# Fitting an antibody to the helices of a DUF1153 protein

The surface this antibody covers is mostly helical, with exposed aromatic side chains set among charged ones. It belongs to a DUF1153 domain-containing protein from Rhodobacterales. Every structure and binding outcome here is inferred by computation rather than observed.

Target: MEITTHALPATPKQIAYARSLALRNRTLLPWEGQQGRRSLSAWIEAQAWLKPVSDMDRLPTSKQVAFAEKLAQIKRRAVPDECFRDKRLMSKWIDGNK

Starting antibody Fv: VH: QVQLQESGPGLVKPSETLSLTCTVSGGSVSGDLEYWGWIRQPPGKGLEWIGSIYLGEFTEYNPSLKSRVTISVDTSKNQFSLKMNSMTAADTAVYYCARDSPLEDESGTPLPPLVIDYWGQGTLVTVSS VL: QSALTQPPSVSGAPGQRVAISCTGSSANIGAGYGVHWYQQLPRTAPKLLIYGDSNRPSGVPDRFSGSQSGTSASLVITGLQPEDEADYFCQSRDYSLKAYVFGTGTKVTVL

The two are predicted to dock like this:
């Protein structure tokens, strides 16, 4: 048994970089991945190639906003404020009020 | 300051294996979050990333080259190496070694993406009979 | 396979402004990984000039600036100096190729 494979913990710098990647990608750093240097290195490699999630990708599009405002007028309902700050919430509200 | 120097033969016969070594000074090949890599540029063409190695063990290769490339580290000599099998004329290029690492914010937190912060001067490898 | 296109050369007189374009795609520059720029002076190793689209590492003069818009990036040199005569390369990750992609390189000539 190679002890270097089992015995080597993830380094503090490696963990800090992995957390920065998780924040960039809007993903969760798994607890199990933090337990070993090899497993965390594999996770870091996969995350580095994911497309970054920008603040603009989080916000609803101008088309979504226009459609939601039209629905709100037709249905006489207000769009919740949090929907204007989150594309997923806006899509969910639109789907529930079509 | 980290300095990188390529060494190896400038001429390789077709079908043979290229073997290049990069000597690191002013730093350690065993540094944390420092990836040691190879990049090449064929004459009159763009640069192509070959791959990198982390902590002497964890490798990442360009998928187009992965089947014939091996990158390794010799910590006792503070060097890392490239082996590329089955060389052809299309592999004629200038080969660079490089260090790829994250830069840090004001608090010392390493941030993506990795950045190539040091390059070697490059060595021409010609594949010819 | 270079995925990023740069002009082969640009030129300017001392004190003038030059701009170097770097054109890519949605799989690389447009994905938002950050565009890096490297300078290679004659007979020297390349060095990092700009990282993450627009950031200057310590020691790089503020006459060098970078920007990114859509699938393209630009390096601008103002107050051009004779020592700026060099080759300049842009670089990004590409999620489709799973590889770094580099620009074809631009030679800056100071007249």
């Amino acid at each position: 048994m190679e002890i270097t494979t089992h015995a080597l913990p993830a380094t503090p710098k490696q963990i800090a970089y992995a957390r920065s990647l998780a924040l960039r990608n809007r993903t969760l750093l798994p607890w199990e991945g933090q337990q070993g240097r090899r497993s965390l290195s594999a996770w870091i490699e996969a995350q580095a190639w994911l497309k970054p999630v920008s603040d603009m990708d989080r916000l609803p599009t101008s088309k979504q906003v226009a459609f939601a405002e039209k629905l709100a007028q037709i249905k006489r309902r207000a769009v919740p404020d949090e929907c204007f700050r989150d594309k997923r919430l806006m899509s969910k509200w639109i789907d529930g009020n079509k | 300051q980290v300095q990188l120097q390529e060494s190896g033969p400038g001429l390789v016969k077709p079908s043979e294996t290229l073997s290049l070594t990069c000597t690191v000074s002013g730093g350690s090949v065993s540094g944390d979050l420092e990836y040691w890599g190879w990049i090449r540029q064929p004459p009159g063409k763009g640069l192509e990333w070959i791959g990198s190695i982390y902590l002497g063990e964890f490798t990442e290769y360009n998928p187009s080259l992965k089947s014939r490339v091996t990158i390794s580290v010799d910590t006792s000599k503070n060097q890392f190496s490239l082996k590329m099998n089955s060389m052809t004329a299309a592999d004629t290029a200038v080969y660079y070694c490089a260090r790829d690492s994250p830069l840090e914010d004001e608090s010392g937190t390493p941030l993506p993406p990795l950045v190539i912060d040091y390059w070697g001067q490059g060595t021409l490898v010609t594949v010819s009979s | 396979q270079s995925a990023l296109t740069q002009p082969p050369s640009v030129s300017g007189a001392p004190g003038q402004r030059v701009a170097i374009s770097c054109t890519g795609s949605s799989a690389n520059i447009g994905a938002g990984y950050g565009v890096h720029w490297y300078q290679q002076l004659p007979r020297t190793a390349p060095k990092l000039l700009i990282y993450g689209d627009s950031n200057r590492p310590s020691g790089v003069p503020d006459r060098f600036s970078g920007s990114q818009s859509g699938t393209s990036a630009s390096l601008v040199i103002t107050g051009l100096q004779p020592e700026d005569e060099a080759d300049y390369f842009c670089q990004s990750r590409d999620y489709s190729l799973k590889a770094y992609v580099f620009g074809t390189g631009t030679k800056v000539t100071v007249l």

Numbering runs sequentially along each chain, not by an antibody scheme. Binder residues are marked heavy-chain or light-chain, and unmarked ones belong to the target. Each variant is built on and compared with the reference, the best design so far.

## What does heavy-chain L55Y do?

Predicted binding is far weaker. The CDR-H2 leucine rests against target R37, but with tyrosine the model finds no convincing placement for the antibody, so there are no new contacts to explain the drop.

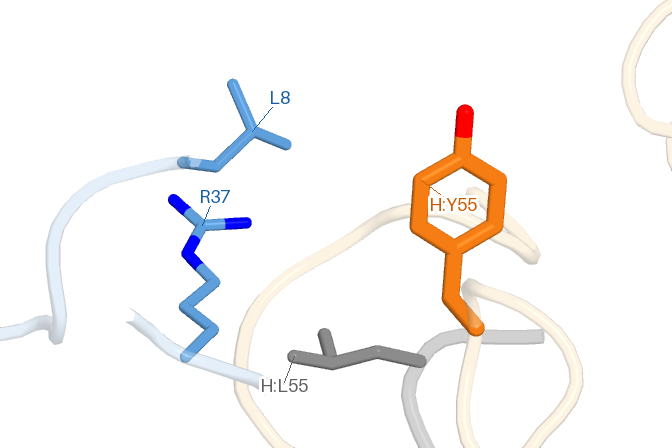
Heavy-chain L55Y near target L8 and R37, with the old side chain gray, the new one orange and target residues blue. Dashes in these pictures mark polar contacts in a single prediction; some don't hold up in repeat predictions, and the text doesn't count them.

## What about heavy-chain E60S with light-chain Y33P and R93K?

The variant ranks about the same. In CDR-H2, serine removes a negative charge beside target E45 and keeps a hydrogen bond to W49. The CDR-L3 lysine still lies against W49 and bonds to the A48 backbone, while the CDR-L1 proline gives up tyrosine's hold on W49, L50 and P52. Gains and losses may cancel.

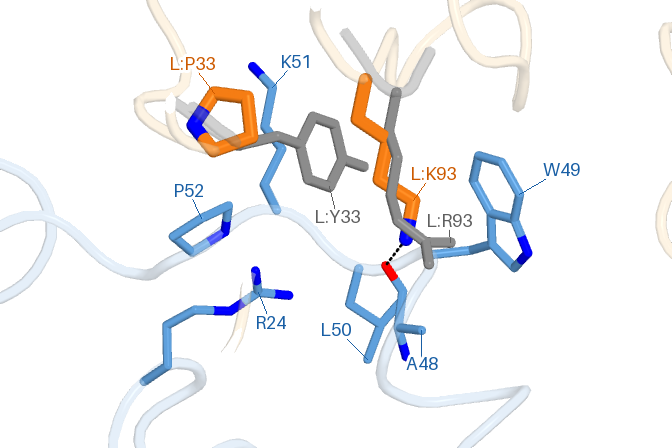
Light-chain Y33P and R93K beside target A48, W49, L50 and P52.

## How does light-chain Y33F fare?

It is a better predicted binder and becomes the reference. Phenylalanine loses the hydrogen bond to the target's W49 backbone but still covers W49, L50 and P52. The ring appears to matter more than the hydroxyl on this largely nonpolar patch.

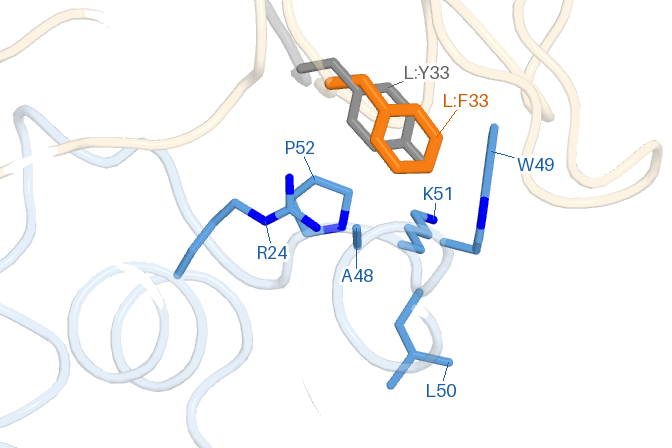
Light-chain Y33F with target W49, L50 and P52.

## What follows from heavy-chain E60S, L111I and P112Y with light-chain A31R?

The variant is far less likely to bind, by the model, and has no reliable pose. Heavy-chain P112 in CDR-H3 had nestled against target Y17, S20, L21 and R24, where tyrosine may be too bulky. Heavy-chain L111 and light-chain A31 had only grazed the target, but no substitution can be singled out.

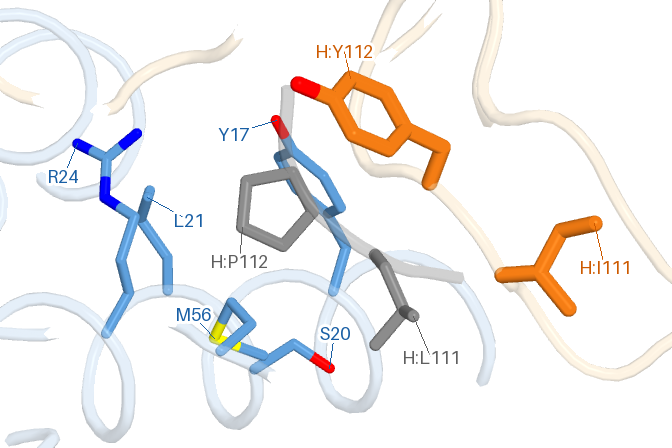
Heavy-chain P112Y and L111I, laid onto the earlier pose, near target Y17, S20, L21 and R24.

## What does light-chain F33V change?

It ranks far worse. Valine reaches target P52 but not W49 or L50, and light-chain Y95 moves against those two instead. The shorter side chain probably covers too little, although the earlier proline, accompanied by other substitutions, cost nothing overall.

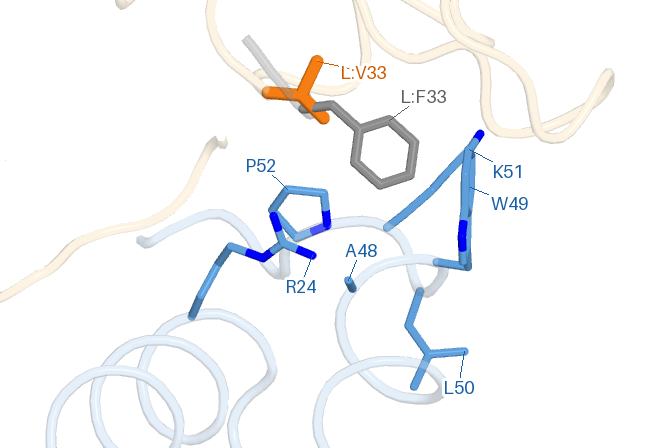
Light-chain F33V facing target W49, L50 and P52.

## How does light-chain R93L compare?

Predicted binding is essentially unchanged, and the reference stays. Leucine lies against target W49 as arginine did, suggesting that this contact needs a hydrocarbon surface more than a charge.

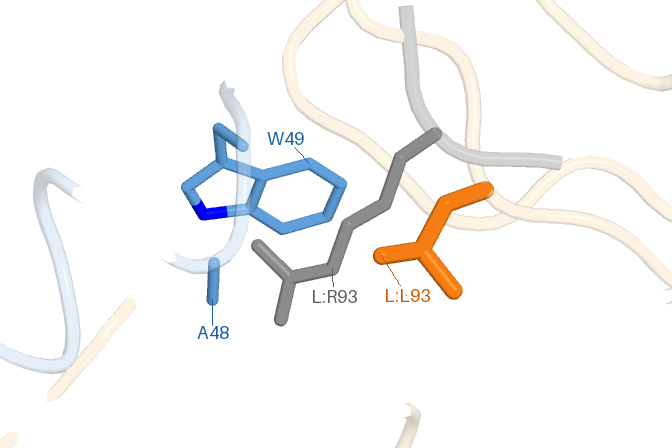
Light-chain R93L next to target A48 and W49.

## What happens with heavy-chain Y35K and L55Y plus light-chain R93L?

The variant ranks level with the reference. In CDR-H1, lysine trades a glancing contact with target I44 for a salt bridge to E45. Heavy-chain Y55 now lies across R37, R38 and S41, and light-chain L93 stays on W49. These plausible contacts bring no net gain, for reasons the structure leaves unclear.

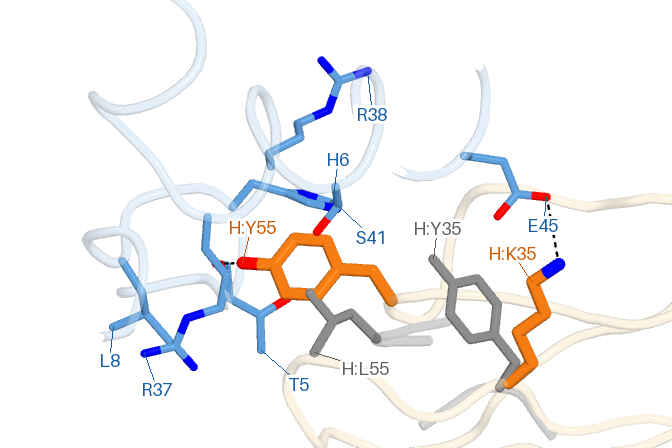
Heavy-chain L55Y and Y35K near target R37, R38, S41 and E45, with the old binder laid onto the new pose.

## And heavy-chain D32N, E60I and S107A with light-chain K98N?

This is expected to be a far weaker binder. The CDR-H1 asparagine keeps its hydrogen bond to target T11 but lacks a charge to complement nearby K13 and R37. Isoleucine touches W49 without hydrogen bonding, and light-chain F33 slips off W49. The other two positions had little contact to lose, though blame cannot be apportioned.

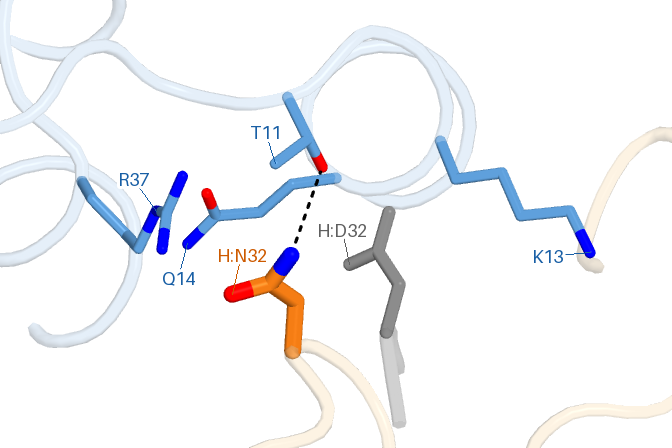
Heavy-chain D32N among target T11, K13, Q14 and R37.

## Where does heavy-chain L55Y lead with light-chain R93L and Y100N?

Predicted binding is much weaker. The antibody sits differently, with heavy-chain Y55 against target K13, A16 and Y17, away from R37. Light-chain L93 touches R24 and W49, while the CDR-L3 asparagine only skims W49, where tyrosine had made firm contact. The changed pose may account for the loss.

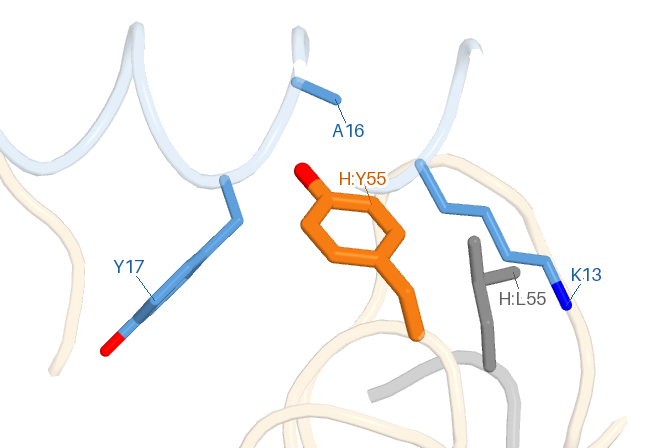
Heavy-chain L55Y beside target K13, A16 and Y17, with the old binder laid onto the new pose.

## What comes of heavy-chain L55I, E104D and L111Y with light-chain A31T?

The variant ranks far worse. Isoleucine gains packing on target R37 and S41, tyrosine gains it on S20, R24 and M56, and threonine stays peripheral. The shorter CDR-H3 aspartate, however, loses glutamate's salt bridge to K13, and heavy-chain E60 loses its hydrogen bond to W49. Those losses may outweigh the added packing.

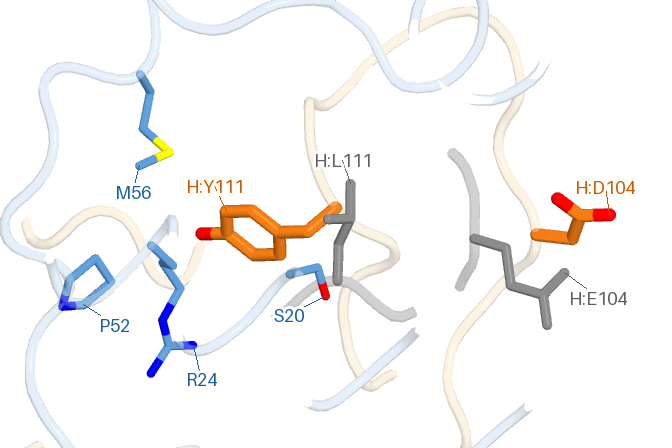
Heavy-chain L111Y and E104D with target S20, R24 and M56, the old binder laid onto the new pose.

## What is the effect of heavy-chain P110F?

It is a poorer predicted binder. Phenylalanine keeps the backbone hydrogen bond to target S20 and the contact with Y17, but exchanges A16 for K13. Polar contacts rearrange elsewhere, with heavy-chain E60 again losing its bond to W49. Proline's compact, rigid ring may position CDR-H3 better.

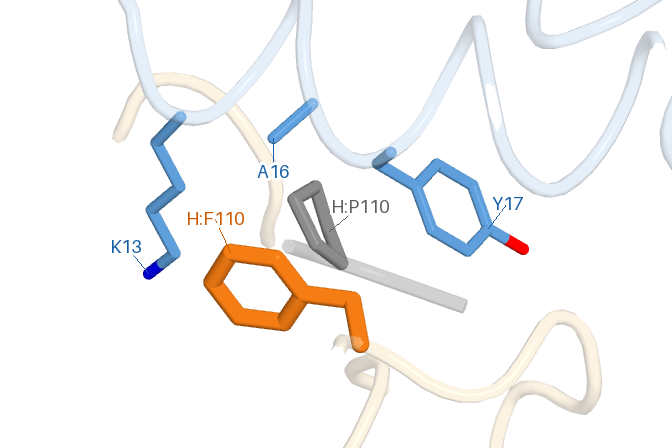
Heavy-chain P110F near target K13, A16 and Y17, with the old binder laid onto the new pose.

## What do heavy-chain L55Y, E60S and P113I do with light-chain Y100N?

Predicted binding is stronger, and all four substitutions enter the reference. Heavy-chain S60 replaces a like-charge encounter with a hydrogen bond to target E45 and still bonds to W49. Heavy-chain Y55 spans R37, R38 and S41, while heavy-chain D32 gains a salt bridge to R37. The new isoleucine and asparagine make little or no contact.

Relieving repulsion is a plausible benefit, but heavy-chain E60S and L55Y both appeared in unimproved variants, so the credit belongs to the combination.

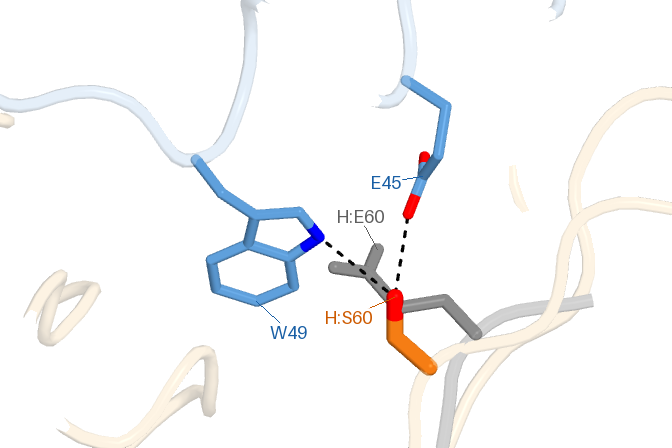
Heavy-chain E60S with target E45 and W49, the old binder laid onto the new pose.

## How do heavy-chain Y35M and Y54F fare with light-chain Y95H?

The ranking hardly moves, so none is kept. Methionine settles against target E45. The CDR-H2 phenylalanine loses a hydrogen bond to Q14 but retains S41 and I44 and adds E45, while the CDR-L3 histidine preserves contact with K51. Extra packing may offset the lost bond and the broken salt bridge between heavy-chain D32 and R37.

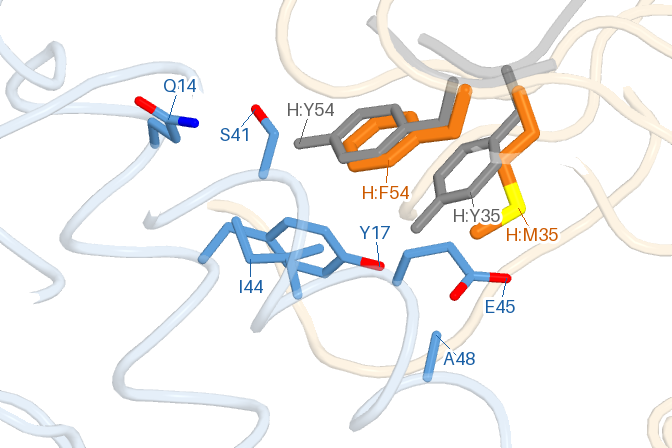
Heavy-chain Y54F and Y35M near target Q14, S41, I44 and E45.

## What about heavy-chain D32E, Y35V and S60L with light-chain F33W?

By the model, this variant is much less likely to bind. Tryptophan touches more of the target around W49, but leucine cannot make serine's hydrogen bonds to E45 and W49. Glutamate loses the R37 salt bridge, and valine makes no lasting contact. The polar losses offer one explanation, though tryptophan is never tried alone.

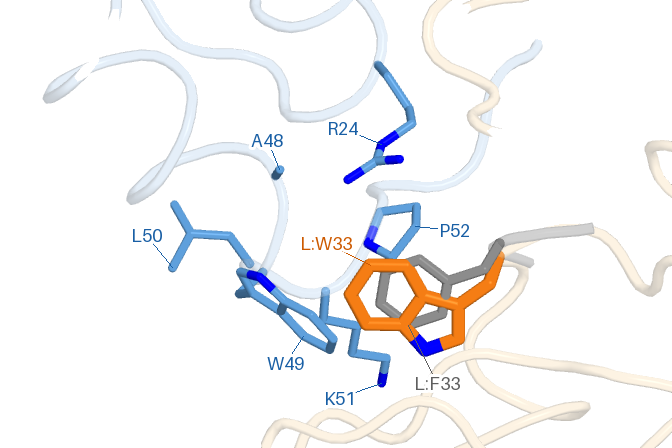
Light-chain F33W with target R24, A48, W49, K51 and P52.

## What results from heavy-chain Y35K and S101T with light-chain R93L?

The variant is expected to be a stronger binder and becomes the reference. Lysine forms a salt bridge with target E45, where tyrosine had only brushed the helix. Leucine keeps the W49 contact without arginine's bond to the A48 backbone, and the CDR-H3 threonine, like serine, stays off the target.

The salt bridge may be worth more now that heavy-chain E60 is gone, but no variant isolates it.

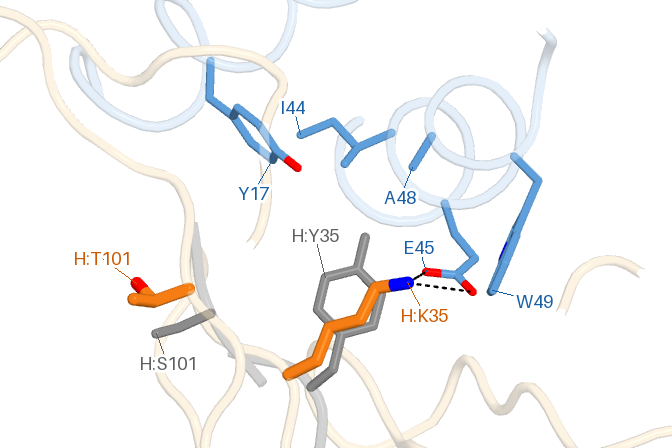
Heavy-chain Y35K and S101T near target Y17, I44, E45 and W49.

## How do heavy-chain Y55P, F58L and P110L compare?

They rank worse. Replacing the two CDR-H2 aromatics gives up their contacts with target R37, R38 and E45, probably uncovering too much of that helix. The CDR-H3 leucine keeps proline's contacts and adds A16, so any cost there is not evident from contacts.

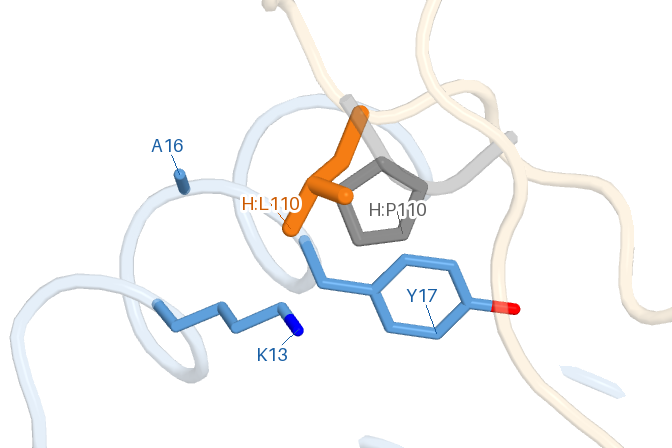
Heavy-chain P110L against target K13, A16 and Y17.

## What happens with heavy-chain E57Q and P110V plus light-chain A31M and Y95D?

This is a far poorer predicted binder. Neutral glutamine in CDR-H2 loses the salt bridge to target R38, a plausible contributor. Aspartate leaves K51, which methionine now touches, and valine keeps Y17 and the S20 backbone bond while swapping K13 for A16.

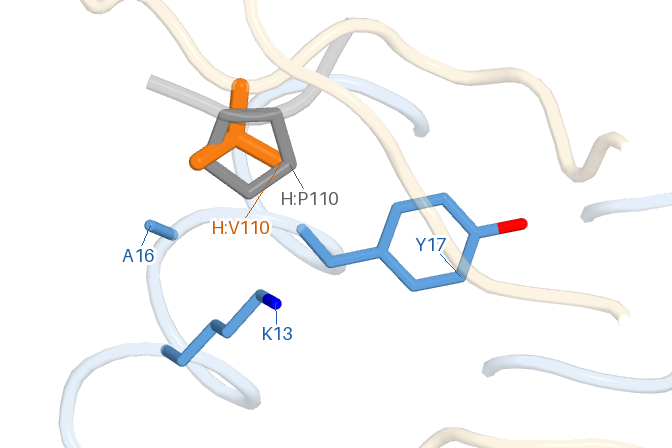
Heavy-chain P110V beside target K13, A16 and Y17.

## The resulting design

The best design carries heavy-chain Y35K, L55Y, E60S, S101T and P113I with light-chain Y33F, R93L and Y100N. It ranks far better than the start, and its interface is modelled with confidence.

Sequence: VH: QVQLQESGPGLVKPSETLSLTCTVSGGSVSGDLEKWGWIRQPPGKGLEWIGSIYYGEFTSYNPSLKSRVTISVDTSKNQFSLKMNSMTAADTAVYYCARDTPLEDESGTPLPILVIDYWGQGTLVTVSS VL: QSALTQPPSVSGAPGQRVAISCTGSSANIGAGFGVHWYQQLPRTAPKLLIYGDSNRPSGVPDRFSGSQSGTSASLVITGLQPEDEADYFCQSLDYSLKANVFGTGTKVTVL

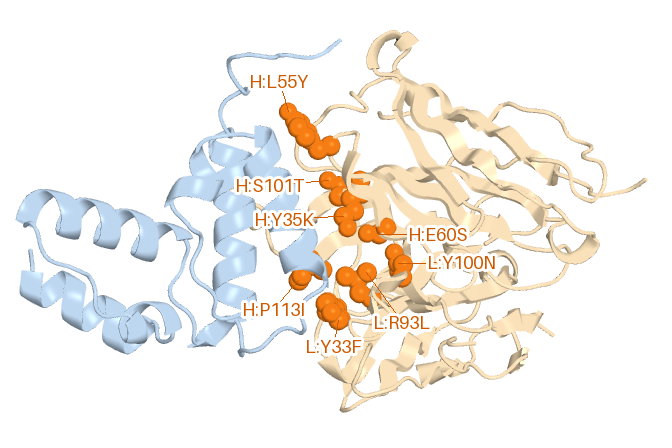
The whole final complex, with the target pale blue, the binder pale orange and side chains that differ from the start as orange spheres.

## What this target wants from a binder

The predictions favor complementary charges: heavy-chain K35 opposite target E45, heavy-chain E57 opposite R38 and heavy-chain E104 opposite K13. They also favor small polar side chains, with heavy-chain S60 bonding to E45 and W49, and heavy-chain D32 to T11. Most of this evidence comes from combined substitutions.

Packing rests on aromatics at heavy-chain 54, 55 and 58 along the target helix from R37 to E45, although tyrosine at heavy-chain 55 depends on its companions. Prolines at heavy-chain 110 and 112 suit the helix bearing Y17 and S20. Phenylalanine is preferred at light-chain 33, near P52, while light-chain 93 accepts leucine or arginine against W49.

The predictions argue against valine at light-chain 33 and phenylalanine at heavy-chain 110. More tentatively, they discourage an acid beside target E45, a hydrophobic side chain at heavy-chain 60, and shortening or neutralizing the glutamates that reach K13 and R38.